# Reshaping a nanobody against CutA, mutation by mutation

The target is the divalent-cation tolerance protein CutA from Crateriforma.

Target sequence: MNNSVAAMVQVVTTVETSEQSEQLAGQLLDARLAACIQVDGPIRSHYVWKETRQSANEYRLVIKTRSELTESLVRRLSEIHPYETPEILVTPVIWAAKDYLAWVREQTDGA

Starting nanobody, numbered sequentially from its first residue: QVQLVETGGGLVQAGGSLRLSCATSGFISSLPNDGWYRQAPGKERELVASINKNGVELYADSVKGRFTISRDNAKNTISLEMNSLKPDDTAVYYCNIREDRKPLEHNWGQGTQVTVSS

This is the structural model for those sequences.
Amino acid sequence: MNNSVAAMVQVVTTVETSEQSEQLAGQLLDARLAACIQVDGPIRSHYVWKETRQSANEYRLVIKTRSELTESLVRRLSEIHPYETPEILVTPVIWAAKDYLAWVREQTDGA
Amino acid sequence: QVQLVETGGGLVQAGGSLRLSCATSGFISSLPNDGWYRQAPGKERELVASINKNGVELYADSVKGRFTISRDNAKNTISLEMNSLKPDDTAVYYCNIREDRKPLEHNWGQGTQVTVSS
Repeated sequence: MNNSVAAMVQVVTTVETSEQSEQLAGQLLDARLAACIQVDGPIRSHYVWKETRQSANEYRLVIKTRSELTESLVRRLSEIHPYETPEILVTPVIWAAKDYLAWVREQTDGA
Repeated sequence: QVQLVETGGGLVQAGGSLRLSCATSGFISSLPNDGWYRQAPGKERELVASINKNGVELYADSVKGRFTISRDNAKNTISLEMNSLKPDDTAVYYCNIREDRKPLEHNWGQGTQVTVSS
């Protein structure tokens, strides 16, 4: 495996409401920090917070962008995110179809 | 346990202004997900405005440019300044001040009625 950086990344975050997911998606696309954002929900989250079992509905955003924008995207997400401790996870994409990757780069040109 | 008291509602003519206030009897964490919601008769409760830990404000499209949310952590209050009110803004308005990580089930107060006559 060579040591080159993956060409694109997939970033996952969650929010409480559909309205929040639409607002985040719009802001990131307007800033050209992402090429495509898929919103899924409602999903059911289960976790422990301050020693109490919690569960709630959430909406998940799956964000597609080029790897060079990872720091900028994460910074903007952290700034605008409604949660105090948001889930923001970055996964390298080990393979993408050539035409899809070209489209991703075109949509994020000028970020 | 945090108790929420919404005040400032009332009857106002279209084009008028109101300022809602939400006070809490408990602690407010420095950066909770604070917000104002509203529910008109026969409709689902909707987010109107929110302010996050970094002070970033978010508004429903229907109220952008007319409403302003603000937070005063020293007084444990959040406020909603409502200008250019329209009959469609008629609803019960609720605040929510979260001390914990979202998403949690919301604890709602009784709300404050806003009625906008034409």

Nobody has measured binding for any of these designs; the structures and the outcomes alike are computed predictions.

## 1. Position 98 in CDR3

The first design puts lysine in place of Arg98, in the binder's CDR3. The predicted effect is neutral, so the starting design remains the reference. That design has no well-defined modelled pose, which means Arg98's own contacts can't be read. In the variant, Lys98 forms a salt bridge with the target's Glu16. Both side chains carry a positive charge, which may be why exchanging them matters so little.

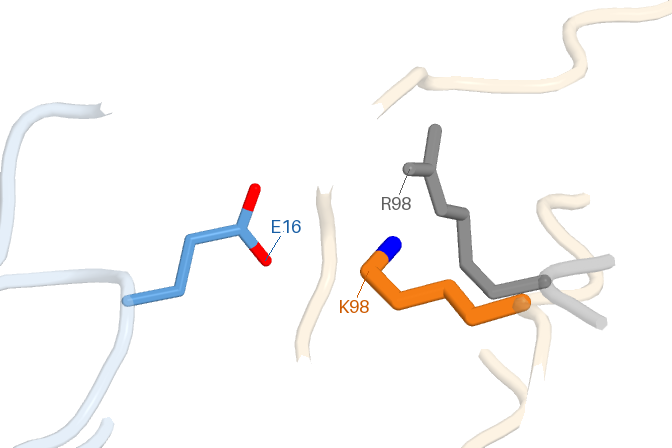
Lysine in place of Arg98 (old side chain gray, new one orange), with the target's Glu16 in blue. Throughout, dashed lines are the polar contacts of just the one model drawn; only those that persist from model to model count as bonds in the text.

## 2. Positions 56 and 58 in CDR2

Here phenylalanine replaces Val56 and methionine replaces Leu58, both in CDR2. The pair brings a predicted gain and becomes the new reference. The earlier contacts are again unknown, but the new ones are clear: Phe56 rests against the target's Gln27 and Ile80, while Met58 lies against Gln23, Leu24 and Pro82. Phenylalanine offers more nonpolar surface than valine, which probably suits Ile80. Since the two mutations arrive together, the gain can't be assigned to either one.

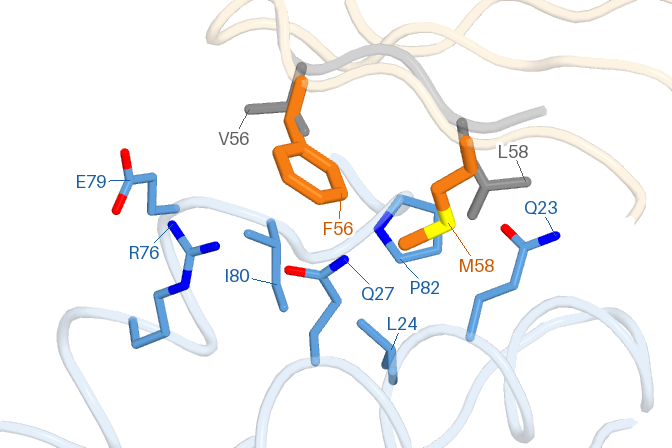
Phenylalanine in place of Val56 and methionine in place of Leu58, with the target's Gln23, Leu24, Gln27, Arg76, Glu79, Ile80 and Pro82.

## 3. Positions 101, 103 and 104 in CDR3

Three CDR3 mutations come together: proline in place of Arg101, asparagine in place of Pro103 and alanine in place of Leu104. The modelled interface improves, and this design becomes the reference.

Arg101 sat against the target's Trp49 and Thr85; Pro101 keeps only Trp49. Pro103 made a backbone hydrogen bond to Tyr47 and touched Glu58, whereas Asn103 lies against Tyr83. Leu104 made only slight contact with Tyr47 and Ala56, but Ala104 sits firmly against both and its backbone hydrogen-bonds to Tyr47. The unchanged Asp100 also gains a hydrogen bond to Tyr47 and packs against it, while Lys102 loses its contact with Tyr83. Alanine's small size may let the loop settle closer to Tyr47, though the three mutations aren't separated.

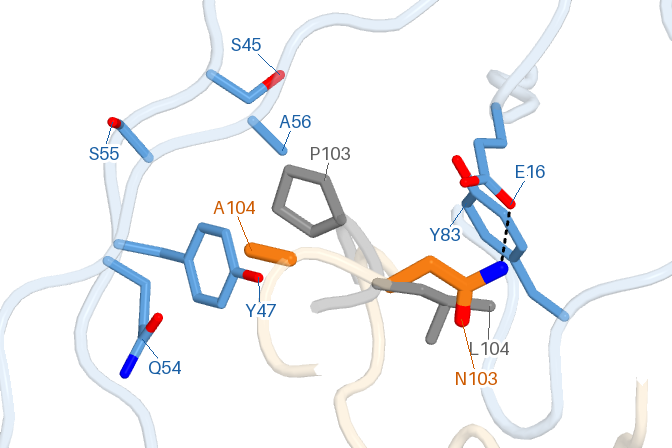
Asparagine in place of Pro103 and alanine in place of Leu104, with the target's Glu16, Ser45, Tyr47, Gln54, Ser55, Ala56 and Tyr83.

## 4. Position 100 in CDR3

Phenylalanine in place of Asp100 is the only mutation in this design. It comes out behind in the prediction, and the reference stands. Asp100 hydrogen-bonds to the target's Tyr47 and lies against Tyr47 and Trp49. Phe100 leaves both and packs against Glu58 and Tyr83 instead, while the neighboring Lys102 loses its contact with Tyr47. Phenylalanine's side chain can't form the hydrogen bond that aspartate makes, a likely part of the loss.

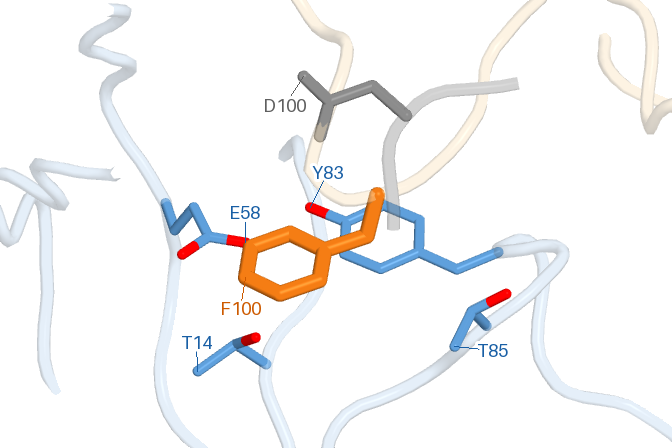
Phenylalanine in place of Asp100, the old binder laid onto the new pose, with the target's Thr14, Glu58, Tyr83 and Thr85.

## 5. Positions 33, 53 and 56

This design combines serine in place of Asn33 in CDR1 with tyrosine in place of Lys53 and methionine in place of Phe56 in CDR2. The predicted loss is large, and the reference is unchanged. In the reference, Asn33 hydrogen-bonds to the backbone of the target's Pro82 and rests against Tyr83 and Glu84. Lys53 just touches Glu84, and Phe56 covers Gln27 and Ile80. The variant has no well-defined pose, so its replacement contacts can't be read. Serine is shorter than asparagine and may not reach the same backbone, but the mutations can't be told apart here.

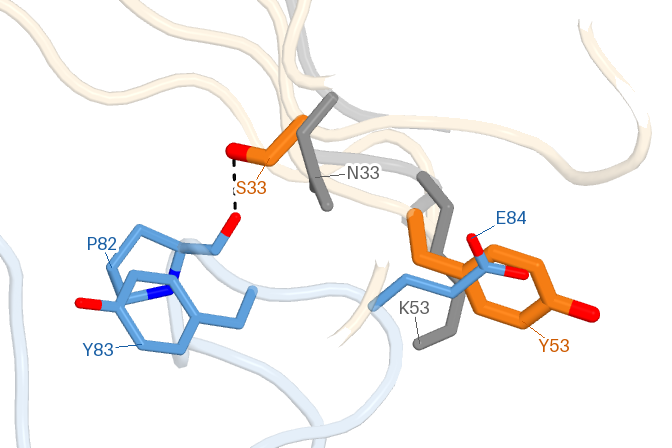
Serine in place of Asn33 and tyrosine in place of Lys53, with the target's Pro82, Tyr83 and Glu84.

## 6. Positions 58 and 103

Asparagine takes the place of Met58 in CDR2, and phenylalanine that of Asn103 in CDR3. Together they are predicted to be strongly harmful, so the reference carries on. Met58 lies against the target's Gln20, Gln23, Leu24 and Pro82, and Asn103 against Tyr83. With the mutations, the model no longer settles on a pose. Polar asparagine is probably a poorer partner than methionine for nonpolar Leu24 and Pro82, though the share of each mutation is unknown.

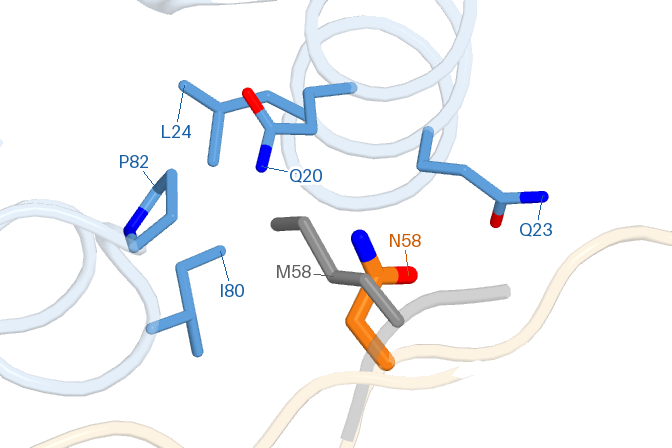
Asparagine in place of Met58, with the target's Gln20, Gln23, Leu24, Ile80 and Pro82.

## 7. Position 34 in CDR1

A single mutation puts leucine in place of Asp34, in CDR1. It is predicted to be helpful, and the design becomes the reference. Neither Asp34 nor Leu34 has a steady contact with the target, so the interface doesn't explain the gain. Any benefit would have to be indirect, and the model doesn't show how.

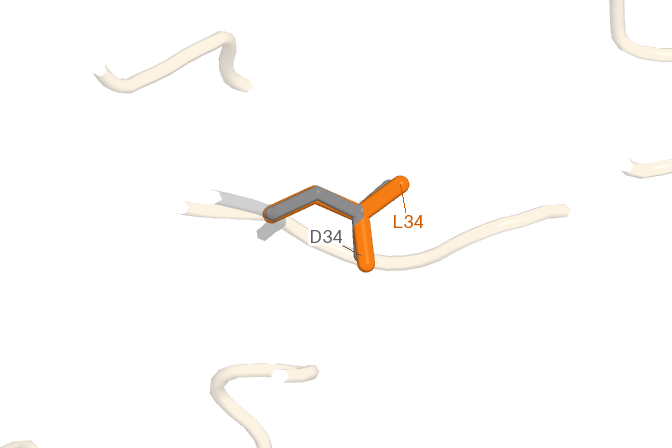
Leucine in place of Asp34, with no target residue close enough to be drawn.

## 8. Positions 56, 58, 100 and 104

Four mutations are made at once: tryptophan in place of Phe56, arginine in place of Met58, valine in place of Asp100 and threonine in place of Ala104. The modelled interface deteriorates badly, and the reference holds.

All four original residues have work to do. Phe56 covers the target's Gln27 and Ile80; Met58 sits among Gln20, Gln23, Leu24 and Pro82; Asp100 hydrogen-bonds to Tyr47; and Ala104 both packs against Tyr47 and hydrogen-bonds to it through its backbone. The variant has no settled pose to compare. Valine can't replace aspartate's hydrogen bond, which may contribute, but nothing here isolates one culprit.

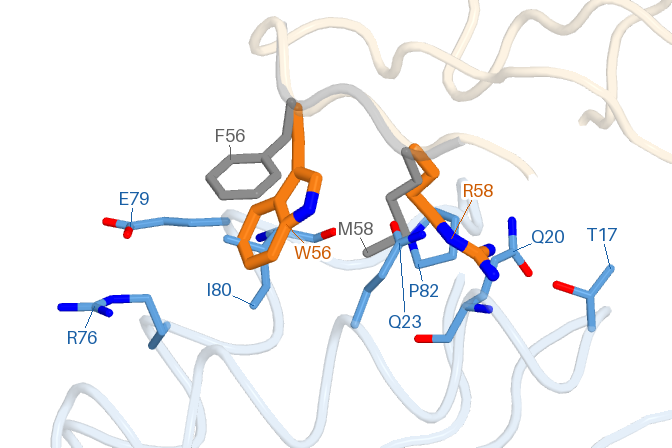
Tryptophan in place of Phe56 and arginine in place of Met58, the variant laid onto the earlier design's pose, with the target's Thr17, Gln20, Gln23, Arg76, Glu79, Ile80 and Pro82.

## 9. Positions 56 and 104

Methionine replaces Phe56, and histidine replaces Ala104. This design falls far behind in the prediction, leaving the reference in place. Met56 still rests against the target's Ile80 but loses Gln27. His104 gives up alanine's backbone hydrogen bond to Tyr47 and makes only slight contact with Tyr47, Gln54 and Ser55. Farther away, Asn33 loses a hydrogen bond to the backbone of Tyr83, and Tyr37 no longer packs against Glu16. Histidine may simply be too large for alanine's place, though Met56 could share the blame.

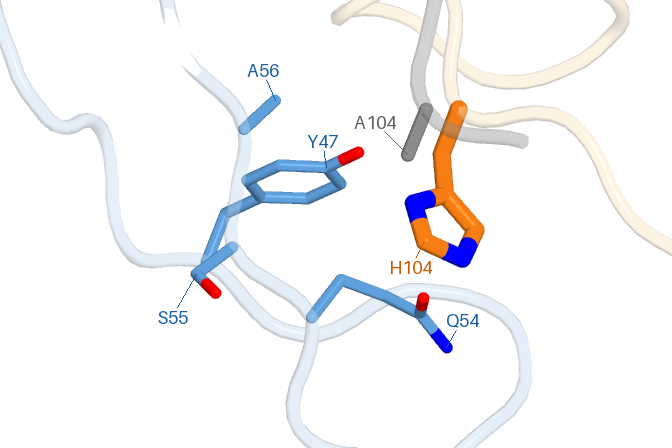
Histidine in place of Ala104, with the target's Tyr47, Gln54, Ser55 and Ala56.

## 10. Positions 53 and 104

Now glycine stands in place of Lys53 and leucine in place of Ala104. The predicted effect is negative, and the reference remains. Lys53 made only light contact with the target's Glu84, and Gly53 makes none. Leu104 loses Tyr47 and Ala56, including the backbone hydrogen bond to Tyr47, and is left with a faint touch on Glu16. Asn33 again loses its bond to the backbone of Tyr83, Tyr37 its packing on Glu16, and Lys102 its contact with Glu58. Leucine's extra bulk may push the loop away, but the design doesn't separate the two mutations.

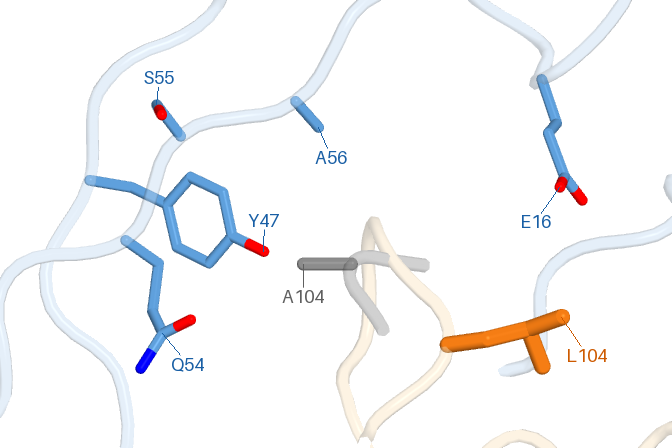
Leucine in place of Ala104, with the target's Glu16, Tyr47, Gln54, Ser55 and Ala56.

## 11. Positions 50, 52 and 106

Threonine replaces Ser50 and tyrosine replaces Asn52 in CDR2, while glutamine replaces His106 in CDR3. A large predicted loss follows, and the reference is kept. Ser50 lightly touches the target's Gln20 and Pro82, and His106 has no steady contact. Asn52 does more, hydrogen-bonding to the backbone of Glu79 and His81. The variant's pose is undefined. Tyrosine is much bulkier than asparagine and may not fit there, although the evidence covers only the trio.

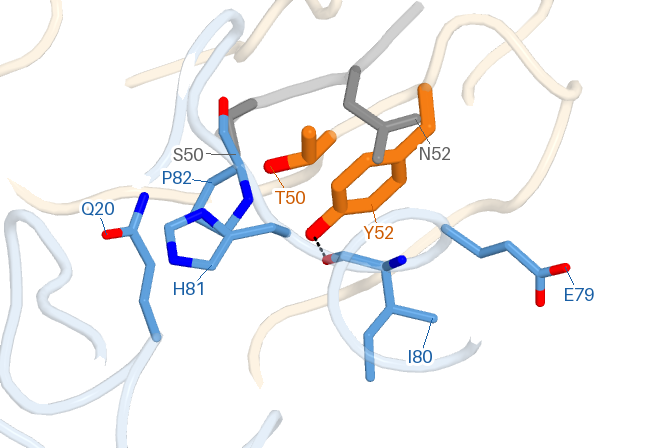
Threonine in place of Ser50 and tyrosine in place of Asn52, with the target's Gln20, Glu79, Ile80, His81 and Pro82.

## 12. Position 56 in CDR2

Leucine in place of Phe56 is tested alone. It is predicted to be very harmful, and the reference stays put. Leu56 still lies against the target's Ile80 but loses the contact with Gln27. Leucine is nonpolar too, so greasiness alone doesn't seem to be enough; the larger, aromatic ring of phenylalanine probably matters.

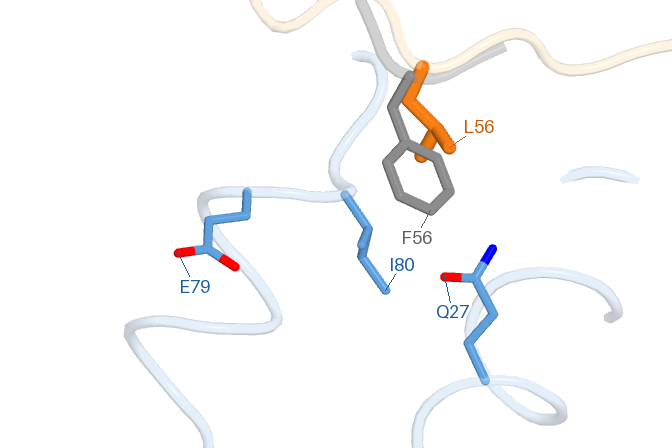
Leucine in place of Phe56, with the target's Gln27, Glu79 and Ile80.

## 13. Positions 33 and 56

Aspartate in place of Asn33 is paired with valine in place of Phe56. The design comes out behind in the prediction, so the reference survives. Asn33 hydrogen-bonds to the backbone of the target's Pro82 and Tyr83; Asp33 instead sits near Glu16. Val56 keeps Ile80 but loses Gln27. There are new contacts, with Pro32 against Glu84 and Asn52 hydrogen-bonding to the backbone of Ile80, yet they don't make up the difference. Repulsion between two negative charges, Asp33 and Glu16, may add to the cost of the pair.

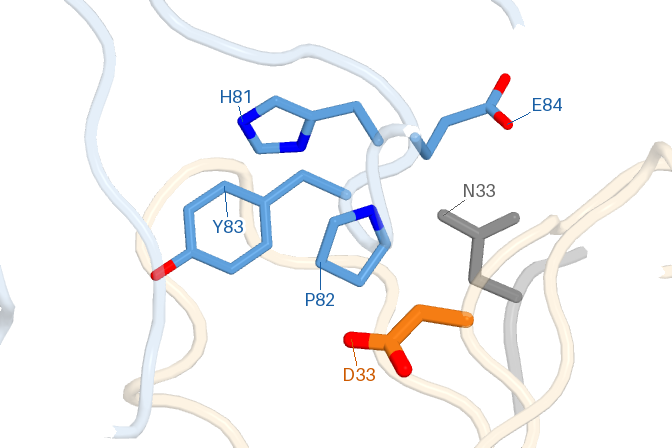
Aspartate in place of Asn33, with the target's His81, Pro82, Tyr83 and Glu84.

## 14. Positions 28, 57, 98 and 99

This design carries threonine in place of Ile28, proline in place of Glu57, lysine in place of Arg98 and tryptophan in place of Glu99. It comes out ahead in the prediction and becomes the reference.

Position 28 has no steady target contact before or after. Glu57 had none either, but Pro57 makes a backbone hydrogen bond to the target's Gln23. Lys98 keeps arginine's salt bridge with Glu16. Trp99 gives up glutamate's salt bridge with Lys50 for a slight touch on Trp49. The new bond at position 57 may help, but with one salt bridge lost, the contacts explain the gain only in part, and no single mutation can claim it.

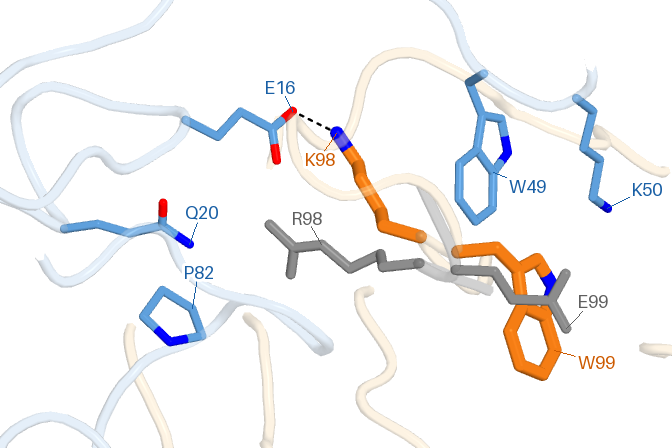
Lysine in place of Arg98 and tryptophan in place of Glu99, with the target's Glu16, Gln20, Trp49, Lys50 and Pro82.

## 15. Position 52 in CDR2

Glutamine in place of Asn52 is a small, isolated change. Even so, the predicted loss is large, and the reference stands. Asn52 hydrogen-bonds to the backbone of the target's Glu79 and His81, while the glutamine variant has no well-defined pose. Both side chains end in the same amide group, so glutamine's extra length is the likely problem.

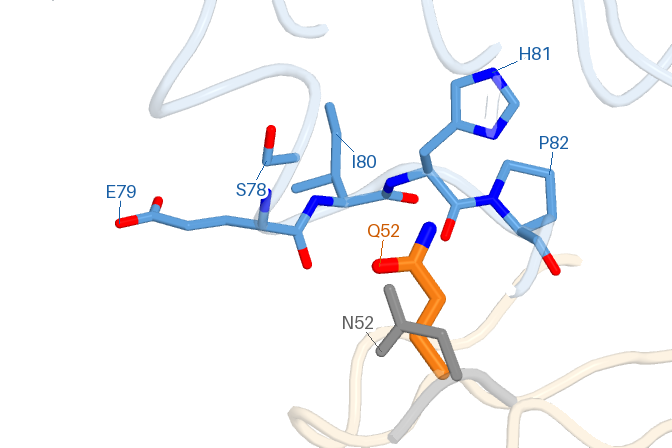
Glutamine in place of Asn52, the variant laid onto the earlier design's pose, with the target's Ser78, Glu79, Ile80, His81 and Pro82.

## 16. Positions 29, 30 and 100

Phenylalanine replaces Ser29 and arginine replaces Ser30 in CDR1, with glycine in place of Asp100 in CDR3. The modelled interface deteriorates, and the reference is retained. Positions 29 and 30 have no steady target contact in either design. Gly100 loses aspartate's hydrogen bond to Tyr47 and its packing on Tyr47 and Trp49, gaining a backbone hydrogen bond to Glu84.

Elsewhere, Lys102 picks up Tyr83, and Asn103 hydrogen-bonds to the backbone of Pro82 and Glu84, but Asn33 loses the backbone of Tyr83 and Leu47 loses Thr17. Glycine has no side chain to hold Tyr47, a plausible reason for the loss, though the CDR1 changes could contribute.

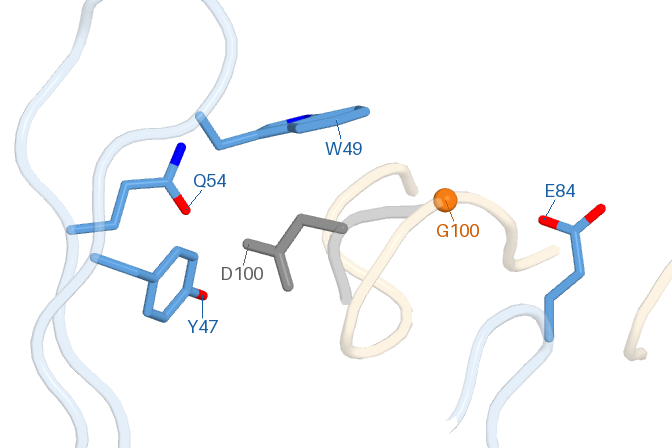
Glycine in place of Asp100, with the target's Tyr47, Trp49, Gln54 and Glu84.

## 17. Positions 59, 102, 104 and 105

Aspartate replaces Tyr59, leucine replaces Lys102, glycine replaces Ala104 and aspartate replaces Glu105. The group is predicted to be strongly harmful, and the reference is not displaced.

Tyr59 only brushed the target's Glu19 and Gln23; Asp59 makes a backbone hydrogen bond to Gln23. Lys102 forms salt bridges with Glu58 and Glu87 and packs against Tyr47 and Glu58, but Leu102 keeps only Tyr47. Gly104 makes a backbone hydrogen bond to Tyr47 in place of alanine's light contacts, and Asp105 loses glutamate's slight touch on Trp49 and Lys50. Uncharged leucine can't pair with the two glutamates, which may weigh heavily, but the four changes aren't separated.

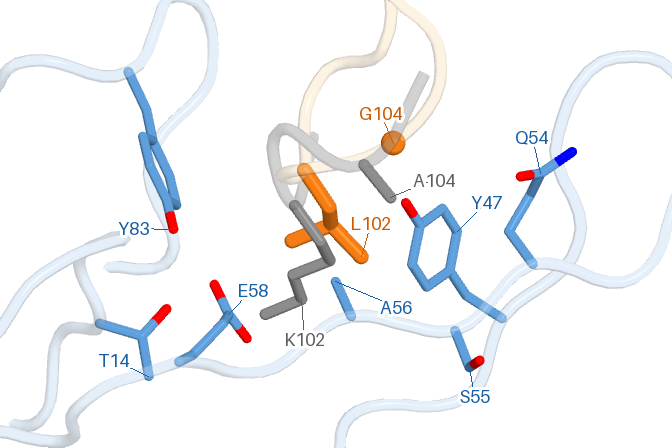
Leucine in place of Lys102 and glycine in place of Ala104, with the target's Thr14, Tyr47, Gln54, Ser55, Ala56, Glu58 and Tyr83.

## The best design

The overall best is the design from round 14, predicted to be far better than the start and modelled with a confident interface.

Final nanobody: QVQLVETGGGLVQAGGSLRLSCATSGFTSSLPNLGWYRQAPGKERELVASINKNGFPMYADSVKGRFTISRDNAKNTISLEMNSLKPDDTAVYYCNIKWDPKNAEHNWGQGTQVTVSS

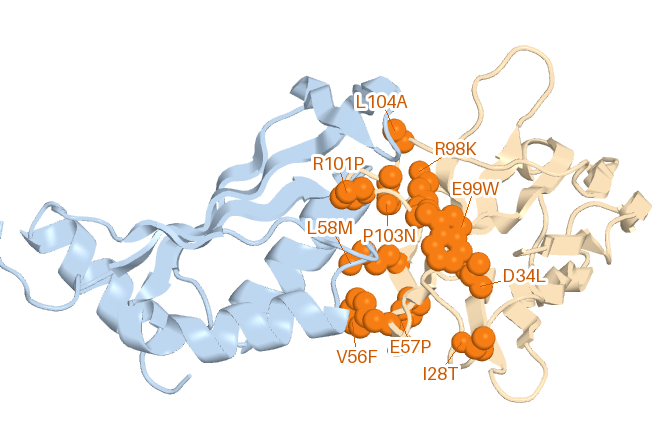
The whole final complex, with the target in pale blue, the binder in pale orange and the side chains that differ from the start as orange spheres.

## What this target wants from a binder

The predictions favor a nonpolar CDR2 patch beside a precise set of polar contacts. Phenylalanine at position 56 has the clearest support: leucine alone costs a great deal, and designs with methionine, valine or tryptophan there also lose, though always alongside other mutations. Methionine at 58 suits Leu24 and Pro82, while asparagine and arginine appear only in losing combinations.

Asn52 needs both its amide and its length to reach the backbone of Glu79 and His81. Asn33 seems to play a similar part at Pro82 and Tyr83, with less certainty because its replacements were never tested alone.

In CDR3, the predictions favor aspartate at 100 to hold Tyr47, and a positive charge at 98 for Glu16, where lysine and arginine look interchangeable. Lysine at 102 suits Glu58 and Glu87, on the evidence of one mixed design. Alanine is the best residue seen at 104; larger ones coincide with losses, as does glycine, but never in isolation.

What to avoid, then, is shrinking the ring at 56, lengthening the side chain at 52, removing the hydrogen-bonding side chain at 100 and, more tentatively, placing a negative charge near Glu16. Leucine at 34 is a reminder that a predicted gain can come without any target contact to explain it.